Researcher: The target is an ester cyclase from a Chloroflexota bacterium: MTSAYRDSVERITKMFSTGDTSTAAAVLAPNYLDHQGLGEPVQGSGGFEDVVAAARRSYDELAVRIVDAVAEGDKIAVRLRWNGRRGGKAVVRETIDLLRLENGKVVEHWGSHLWTSEESAGGAPSQG

The starting minibinder is: SNYKVLKFFYEVYETVSDLTDVQRSKELIEAILRIIQRFKSPETKQEYLNALKMALEKLLKDAENSKEDMSEKIKMFKEEIKKVEKAIKENQ

Computed backbone of the complex, before any changes:
Amino acid sequence: MTSAYRDSVERITKMFSTGDTSTAAAVLAPNYLDHQGLGEPVQGSGGFEDVVAAARRSYDELAVRIVDAVAEGDKIAVRLRWNGRRGGKAVVRETIDLLRLENGKVVEHWGSHLWTSEESAGGAPSQG
Amino acid sequence: SNYKVLKFFYEVYETVSDLTDVQRSKELIEAILRIIQRFKSPETKQEYLNALKMALEKLLKDAENSKEDMSEKIKMFKEEIKKVEKAIKENQ
């Protein structure tokens, strides 16, 4: 597994965990495509920032970390652990996410959403 | 449960369907398989392996039903299904 691919994912998880997306354009390519997005595809670093904002509106104290990662070719598959709070209760989820990198930047994302849990069937995380 | 399997099935099916490149499809499928095989719970691993197999079988069926020449994709999907079947057997 290349450390550069893992570092890119680490930076993405940090943006979710802190809400600071000021470096999004340094990590994500201008032609970035998130196939699942907010229930519909989103594009660019702006689209990524919208996803982060939506996740953080849905859960307090959101924290995300890499549990497992496998890189092959121009792709990295990661298992992520999401911790947050909703209505005062701790919520823990794991997702499998796939990213493609090109020229040191993330150009595509496929995979599970934070809101693809059994309780969040309709796309973006539910506020309840 | 059925809901997790269904969501994973759709995610794999949609993701691979969007790729026209046979080699990229293969690399993606194999990366997914490897991450599933790192799960510690045999029950969880089995659910995801079954979902992956189902998604690949749907993709294979779509390719076989296509009027276009999908010979490379068909061969690749059949090979990857065999790898997933081996993983299922080894997890038992």

Modeller: All structures and binding effects here are computed predictions, not laboratory measurements.

Researcher: The first round changes A to I at position 31, in the binder's second helix. The starting design has no reliable pose, so A31 has no known contacts. Is the edit expected to enhance or reduce affinity?

Modeller: To reduce it. The variant also lacks a reliable pose, so contacts offer no explanation. The starting design remains our template, the best design so far.

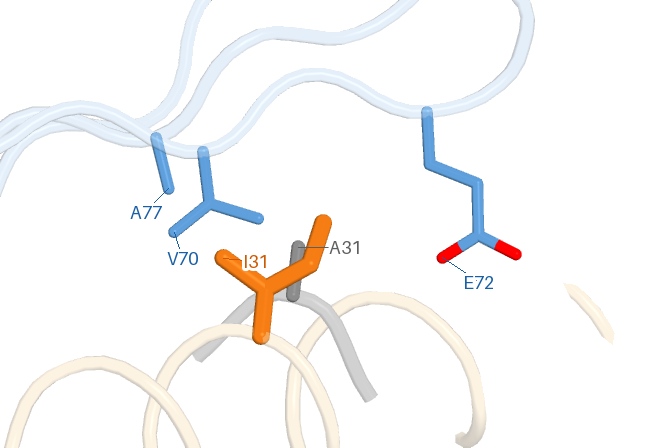
Binder A to I at position 31 near target V70, E72 and A77, with the old side chain gray, the new orange and target residues blue. In every panel, a dashed line is a polar contact in that particular model; the text counts only contacts that most of the models share.

Researcher: Next, in the same unplaced helix, come R to A at position 34 and I to Q at position 35. Which way does binding move?

Modeller: Downward, in the prediction. There is still no dependable pose, and neither edit can be blamed separately.

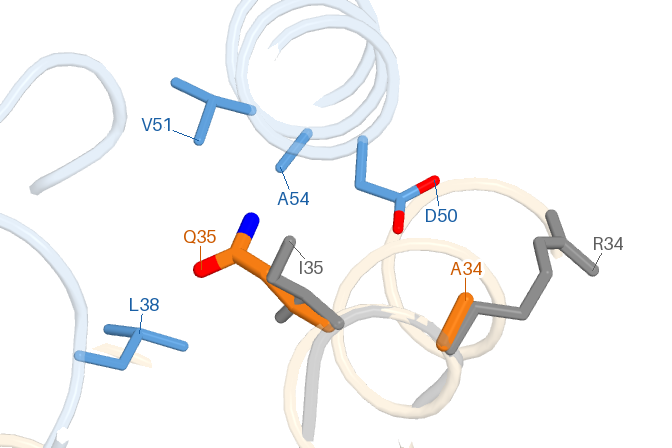
R to A at position 34 and I to Q at position 35, with target L38, D50, V51 and A54.

Researcher: Now R to Q at position 24 joins A to I at position 31, both in that helix and without established contacts. Does this variant bind more tightly than the template?

Modeller: Yes, it is predicted to, and becomes the template. A pose emerges with binder I31 against target V70, A71, I76 and A77, while Q24 grazes target K75. Since I31 alone does not help, the edit at 24 matters here, perhaps by removing a positive charge near K75.

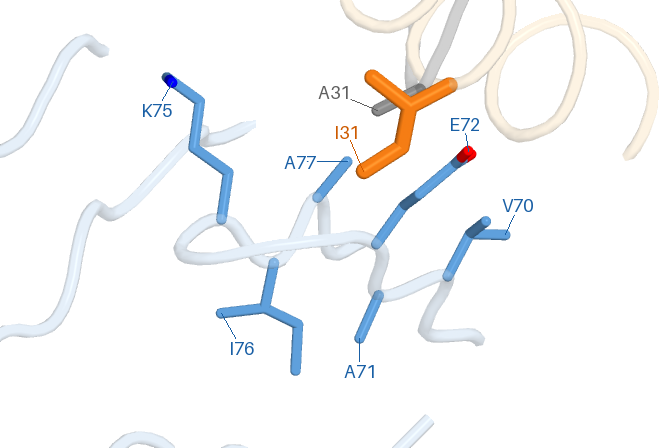
A to I at position 31, with target V70, A71, E72, K75, I76 and A77.

Researcher: Binder F8, in the first helix, rests on target I96, W110, G111 and S112. Is there any change with F to Y at position 8?

Modeller: Predicted binding deteriorates, and the pose becomes uncertain. The added hydroxyl may be hard to accommodate against this largely nonpolar patch. F8 stays.

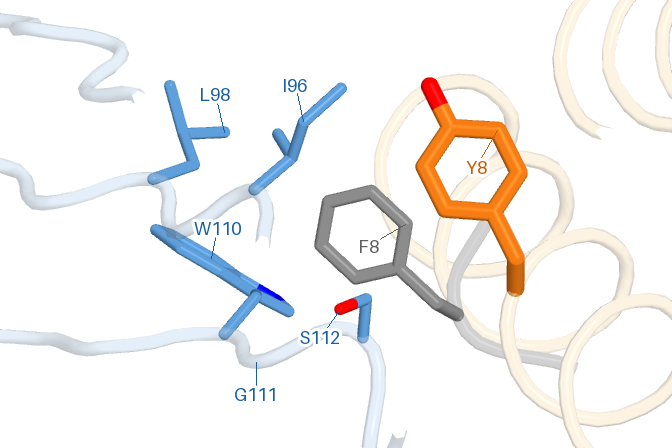
F to Y at position 8, overlaid near target I96, L98, W110, G111 and S112.

Researcher: How would you characterise I to N at position 31, which contacts target V70, A71, I76 and A77?

Modeller: As impaired binding in the model, with no trustworthy pose. A polar amide probably cannot replace isoleucine's hydrophobic contact with the target's strands.

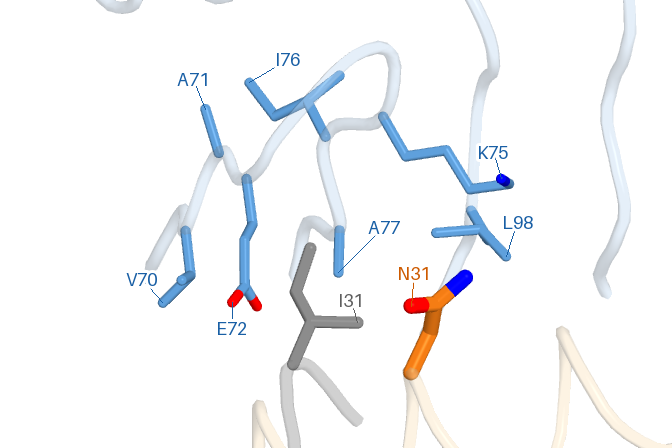
I to N at position 31, with target V70 to E72, K75 to A77 and L98.

Researcher: This round pairs L to A at position 28, which leans on target K75, with T to K at position 44, a third-helix site without steady contact. Enhancing or reducing?

Modeller: Expected to be strongly enhancing, so both enter the template. The pose shifts: binder A28 brushes target L98, and the first helix gains contacts with target H35, G111 and S112. The smaller alanine may let the binder settle differently, but the edits are not separated. Binder K44 lands near the like-charged target R79, which does not explain a gain.

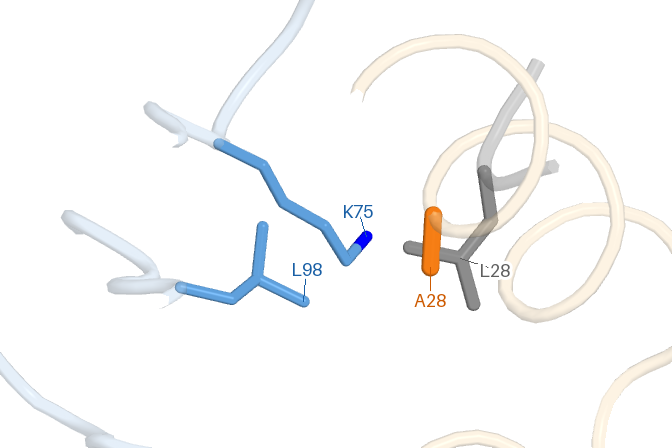
L to A at position 28, with target K75 and L98.

Researcher: Binder E11, in the first helix, touches target G111 and S112 and hydrogen-bonds to the S112 backbone. Where does E to M at position 11 take binding?

Modeller: Sharply upward, by prediction, and M11 is carried forward. It gives up that hydrogen bond but adds packing on target W110. As the pose shifts, binder K4 reaches target L114 and W115, and the F8 backbone hydrogen-bonds to S112. Flexible, nonpolar methionine probably suits this surface better than a carboxylate that is costly to bury.

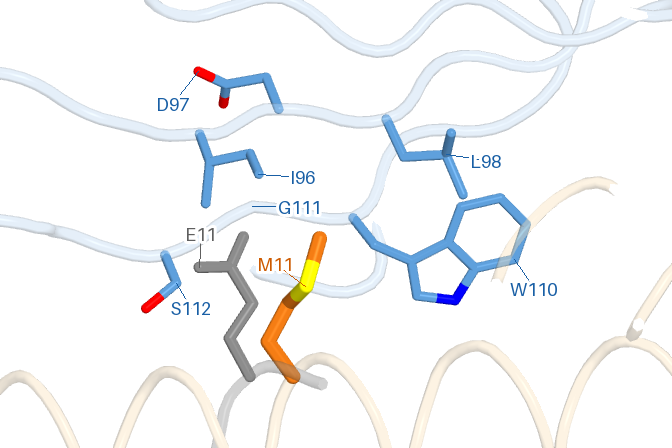
E to M at position 11, with target I96, D97, L98, W110, G111 and S112.

Researcher: Take L to Y at position 19, a loop residue on target K75 and W110, with I to D at position 31, now nestled among target V70 to E72, K75 to A77 and L98. Is binding tighter?

Modeller: No, it is computed to be far weaker, with no credible pose. Burying aspartate in a hydrophobic patch near target E72 is a plausible cause, though the bulkier tyrosine may contribute.

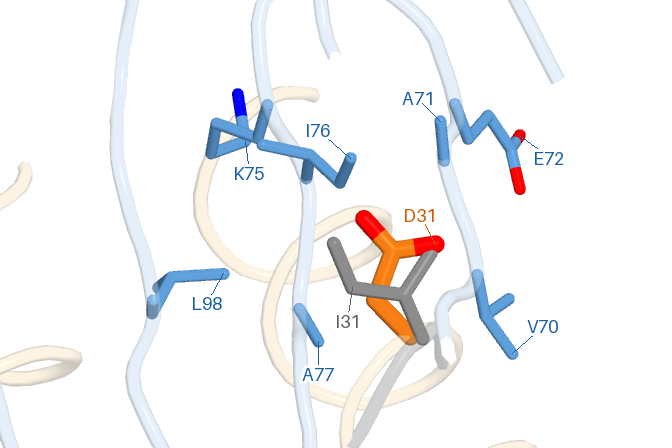
I to D at position 31, overlaid near target V70 to E72, K75 to A77 and L98.

Researcher: F to Y at position 8 returns, alongside E to F at position 27 in the second helix. F8 touches target I96 and S112, while E27 forms a salt bridge with target K75 near acidic E72 and D74. Any change?

Modeller: Predicted binding deteriorates greatly. Binder Y8 keeps I96 but loses the S112 hydrogen bond, and F27 only skims E72. Losing the salt bridge may compound the tyrosine's earlier penalty.

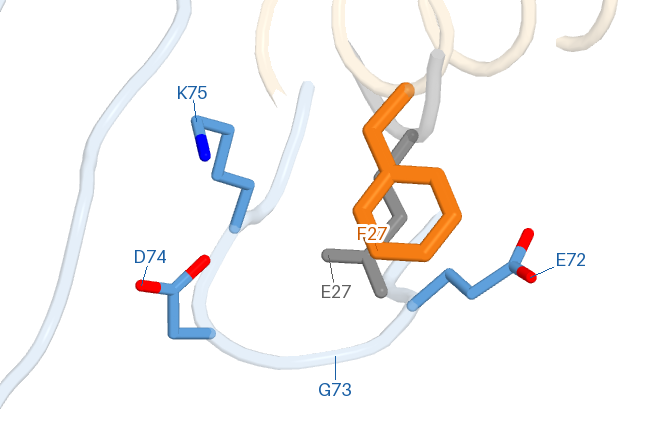
E to F at position 27, with target E72, G73, D74 and K75.

Researcher: Binder E14, in the first helix, lies against target W110. How would you describe E to N at position 14?

Modeller: Modelled binding is essentially unchanged, and the template stands. N14 hardly reaches W110, suggesting that neither this contact nor the charge contributes much.

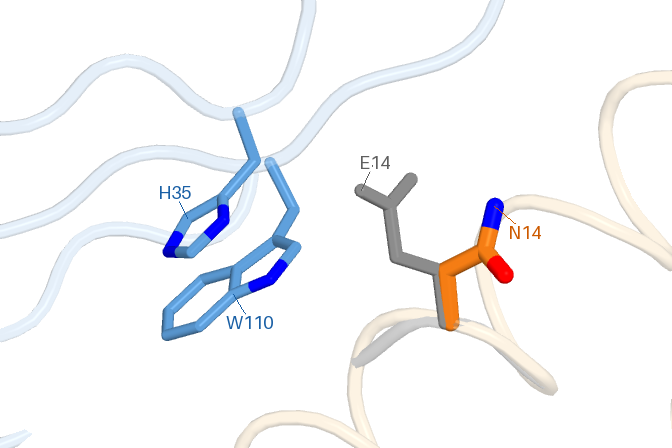
E to N at position 14, with target H35 and W110.

Researcher: Next are T to I at position 15, also on target W110, and R to P at position 38, which ends the second helix with a salt bridge to target D68. Enhancing or reducing?

Modeller: Expected to be strongly reducing. Binder I15 adds contact with target L98, but the salt bridge disappears and the pose shifts. Proline may also distort the helix, masking any benefit from isoleucine.

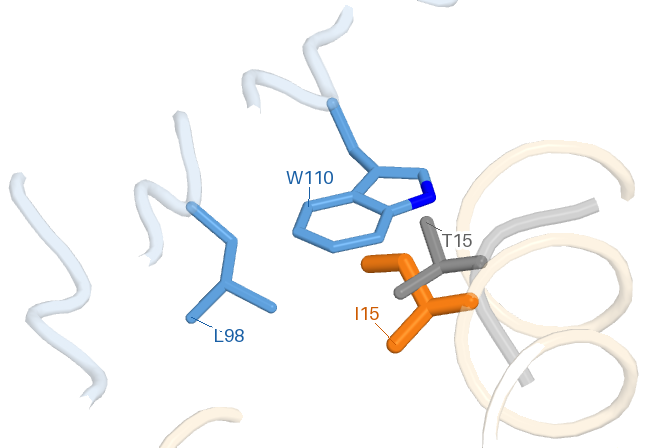
T to I at position 15, with target L98 and W110.

Researcher: Which direction does binding take with E to L at position 14, on target W110, plus K to Y at position 44, now on target W115 and G128?

Modeller: Downward, according to the prediction. Binder L14 trades W110 for target G37, Y44 retains only W115, and binder K4 and F39 lose W115. Tyrosine might crowd that corner, but its effect is not isolated.

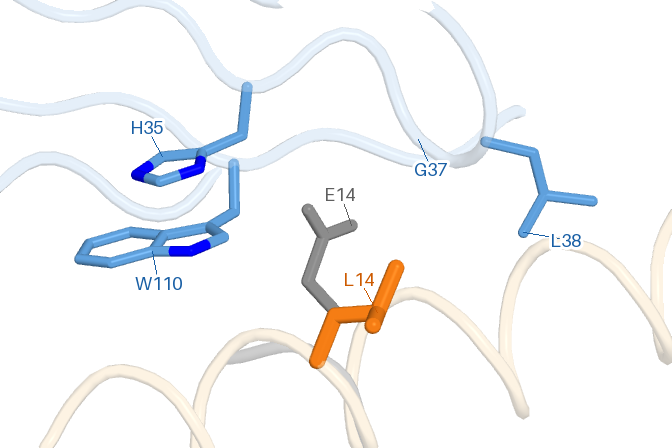
E to L at position 14, with target H35, G37, L38 and W110.

Researcher: Consider I to L at position 31, in its hydrophobic patch, with Y to E at position 48. This third-helix tyrosine rests on target L114 and W115 and hydrogen-bonds to the L114 backbone. Is the variant a tighter binder?

Modeller: No, a much weaker one in the model. The pose shifts, and binder L31 loses target E72, I76 and A77. Binder E48 forms a salt bridge with target R79, which apparently cannot offset the lost packing at the two sites.

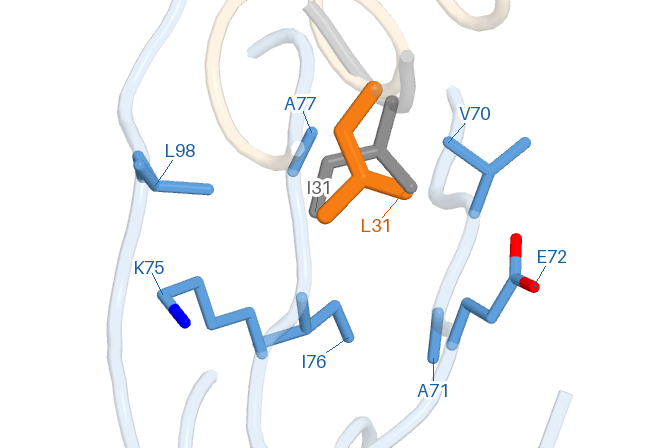
I to L at position 31, with target V70 to E72, K75 to A77 and L98.

Researcher: Binder E30, in the second helix, sits near the like-charged target E72. Does E to D at position 30 change anything?

Modeller: Predicted binding stays about level, so E30 remains. Aspartate is shorter but keeps the same charge near E72, probably leaving any repulsion similar.

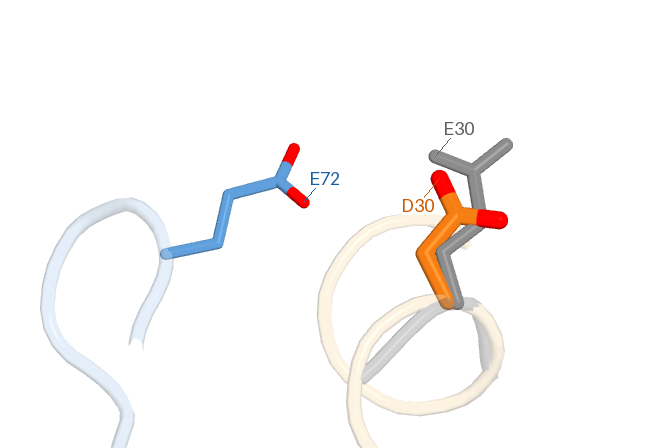
E to D at position 30, with target E72.

Researcher: How would you characterise I to R at position 31, in the patch around target V70, A77 and L98?

Modeller: As severely impaired binding, computationally. The binder adopts a different pose, with R31 touching target S112 and hydrogen-bonding to the G111 backbone. The long, charged side chain probably cannot fit the original patch.

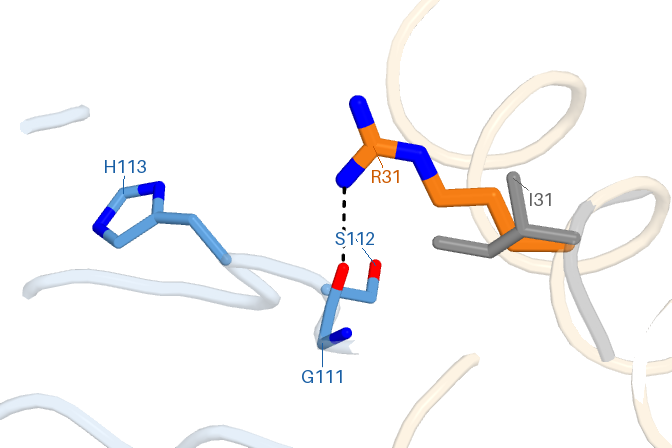
I to R at position 31, with target G111, S112 and H113.

Researcher: In the binder's second loop, F39 contacts target R79, L114, W115 and G128, and K40 makes a backbone hydrogen bond with G128. Are F to H at position 39 and K to H at position 40 enhancing or reducing?

Modeller: Together they are expected to reduce affinity greatly. In a shifted pose, binder H39 keeps R79 and hydrogen-bonds to target E94, but loses its other partners, while H40 loses the backbone bond. Polar histidine may be a poor substitute for phenylalanine here.

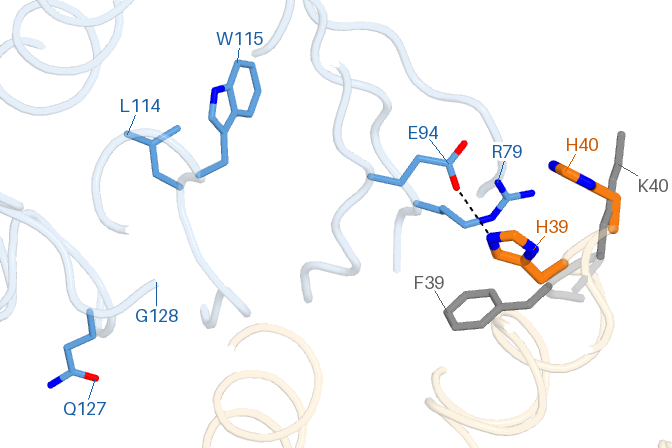
F to H at position 39 and K to H at position 40, with target R79, E94, L114, W115, Q127 and G128.

Researcher: And which way does binding go with L to I at position 19, on target K75 and W110, plus F to M at position 39, on that same R79 and W115 corner?

Modeller: Downward, as modelled. Binder I19 keeps only W110, and M39 only R79. Both remain hydrophobic, so shape probably matters at one or both sites.

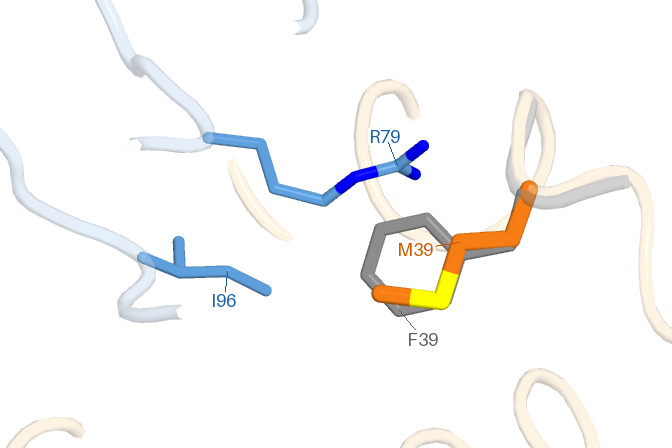
F to M at position 39, with target R79 and I96.

Researcher: Which design is best overall?

Modeller: The template from round seven, with M11, Q24, A28, I31 and K44. It has a confidently modelled interface and is predicted to bind far better than the start: SNYKVLKFFYMVYETVSDLTDVQQSKEAIEIILRIIQRFKSPEKKQEYLNALKMALEKLLKDAENSKEDMSEKIKMFKEEIKKVEKAIKENQ

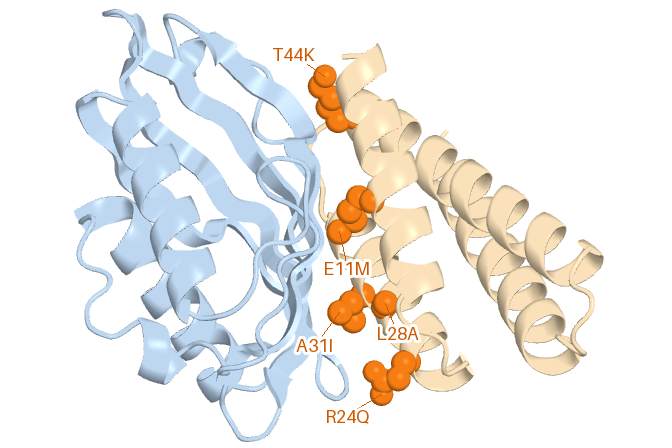
The final complex, with the target pale blue, the binder pale orange and side chains that differ from the start as orange spheres.

Researcher: What does this target want from a binder?

Modeller: The predictions favor nonpolar packing across its strands: binder I31 and I35 around target V70 and A77, F8 on I96, and M11 on W110 to S112. They also favor keeping aromatic F39 and Y48 against target L114 and W115, and L19 on K75 and W110, although these vary only in paired edits. Neutral Q24 and small A28 sit by target K75, and binder E27, R34 and R38 form salt bridges with target K75, E72 and D68, respectively. Positions 14 and 30 tolerate modest polar substitutions. The predictions argue against polar or charged residues at 31, tyrosine at 8, glutamate at 11 and, less certainly, proline at 38.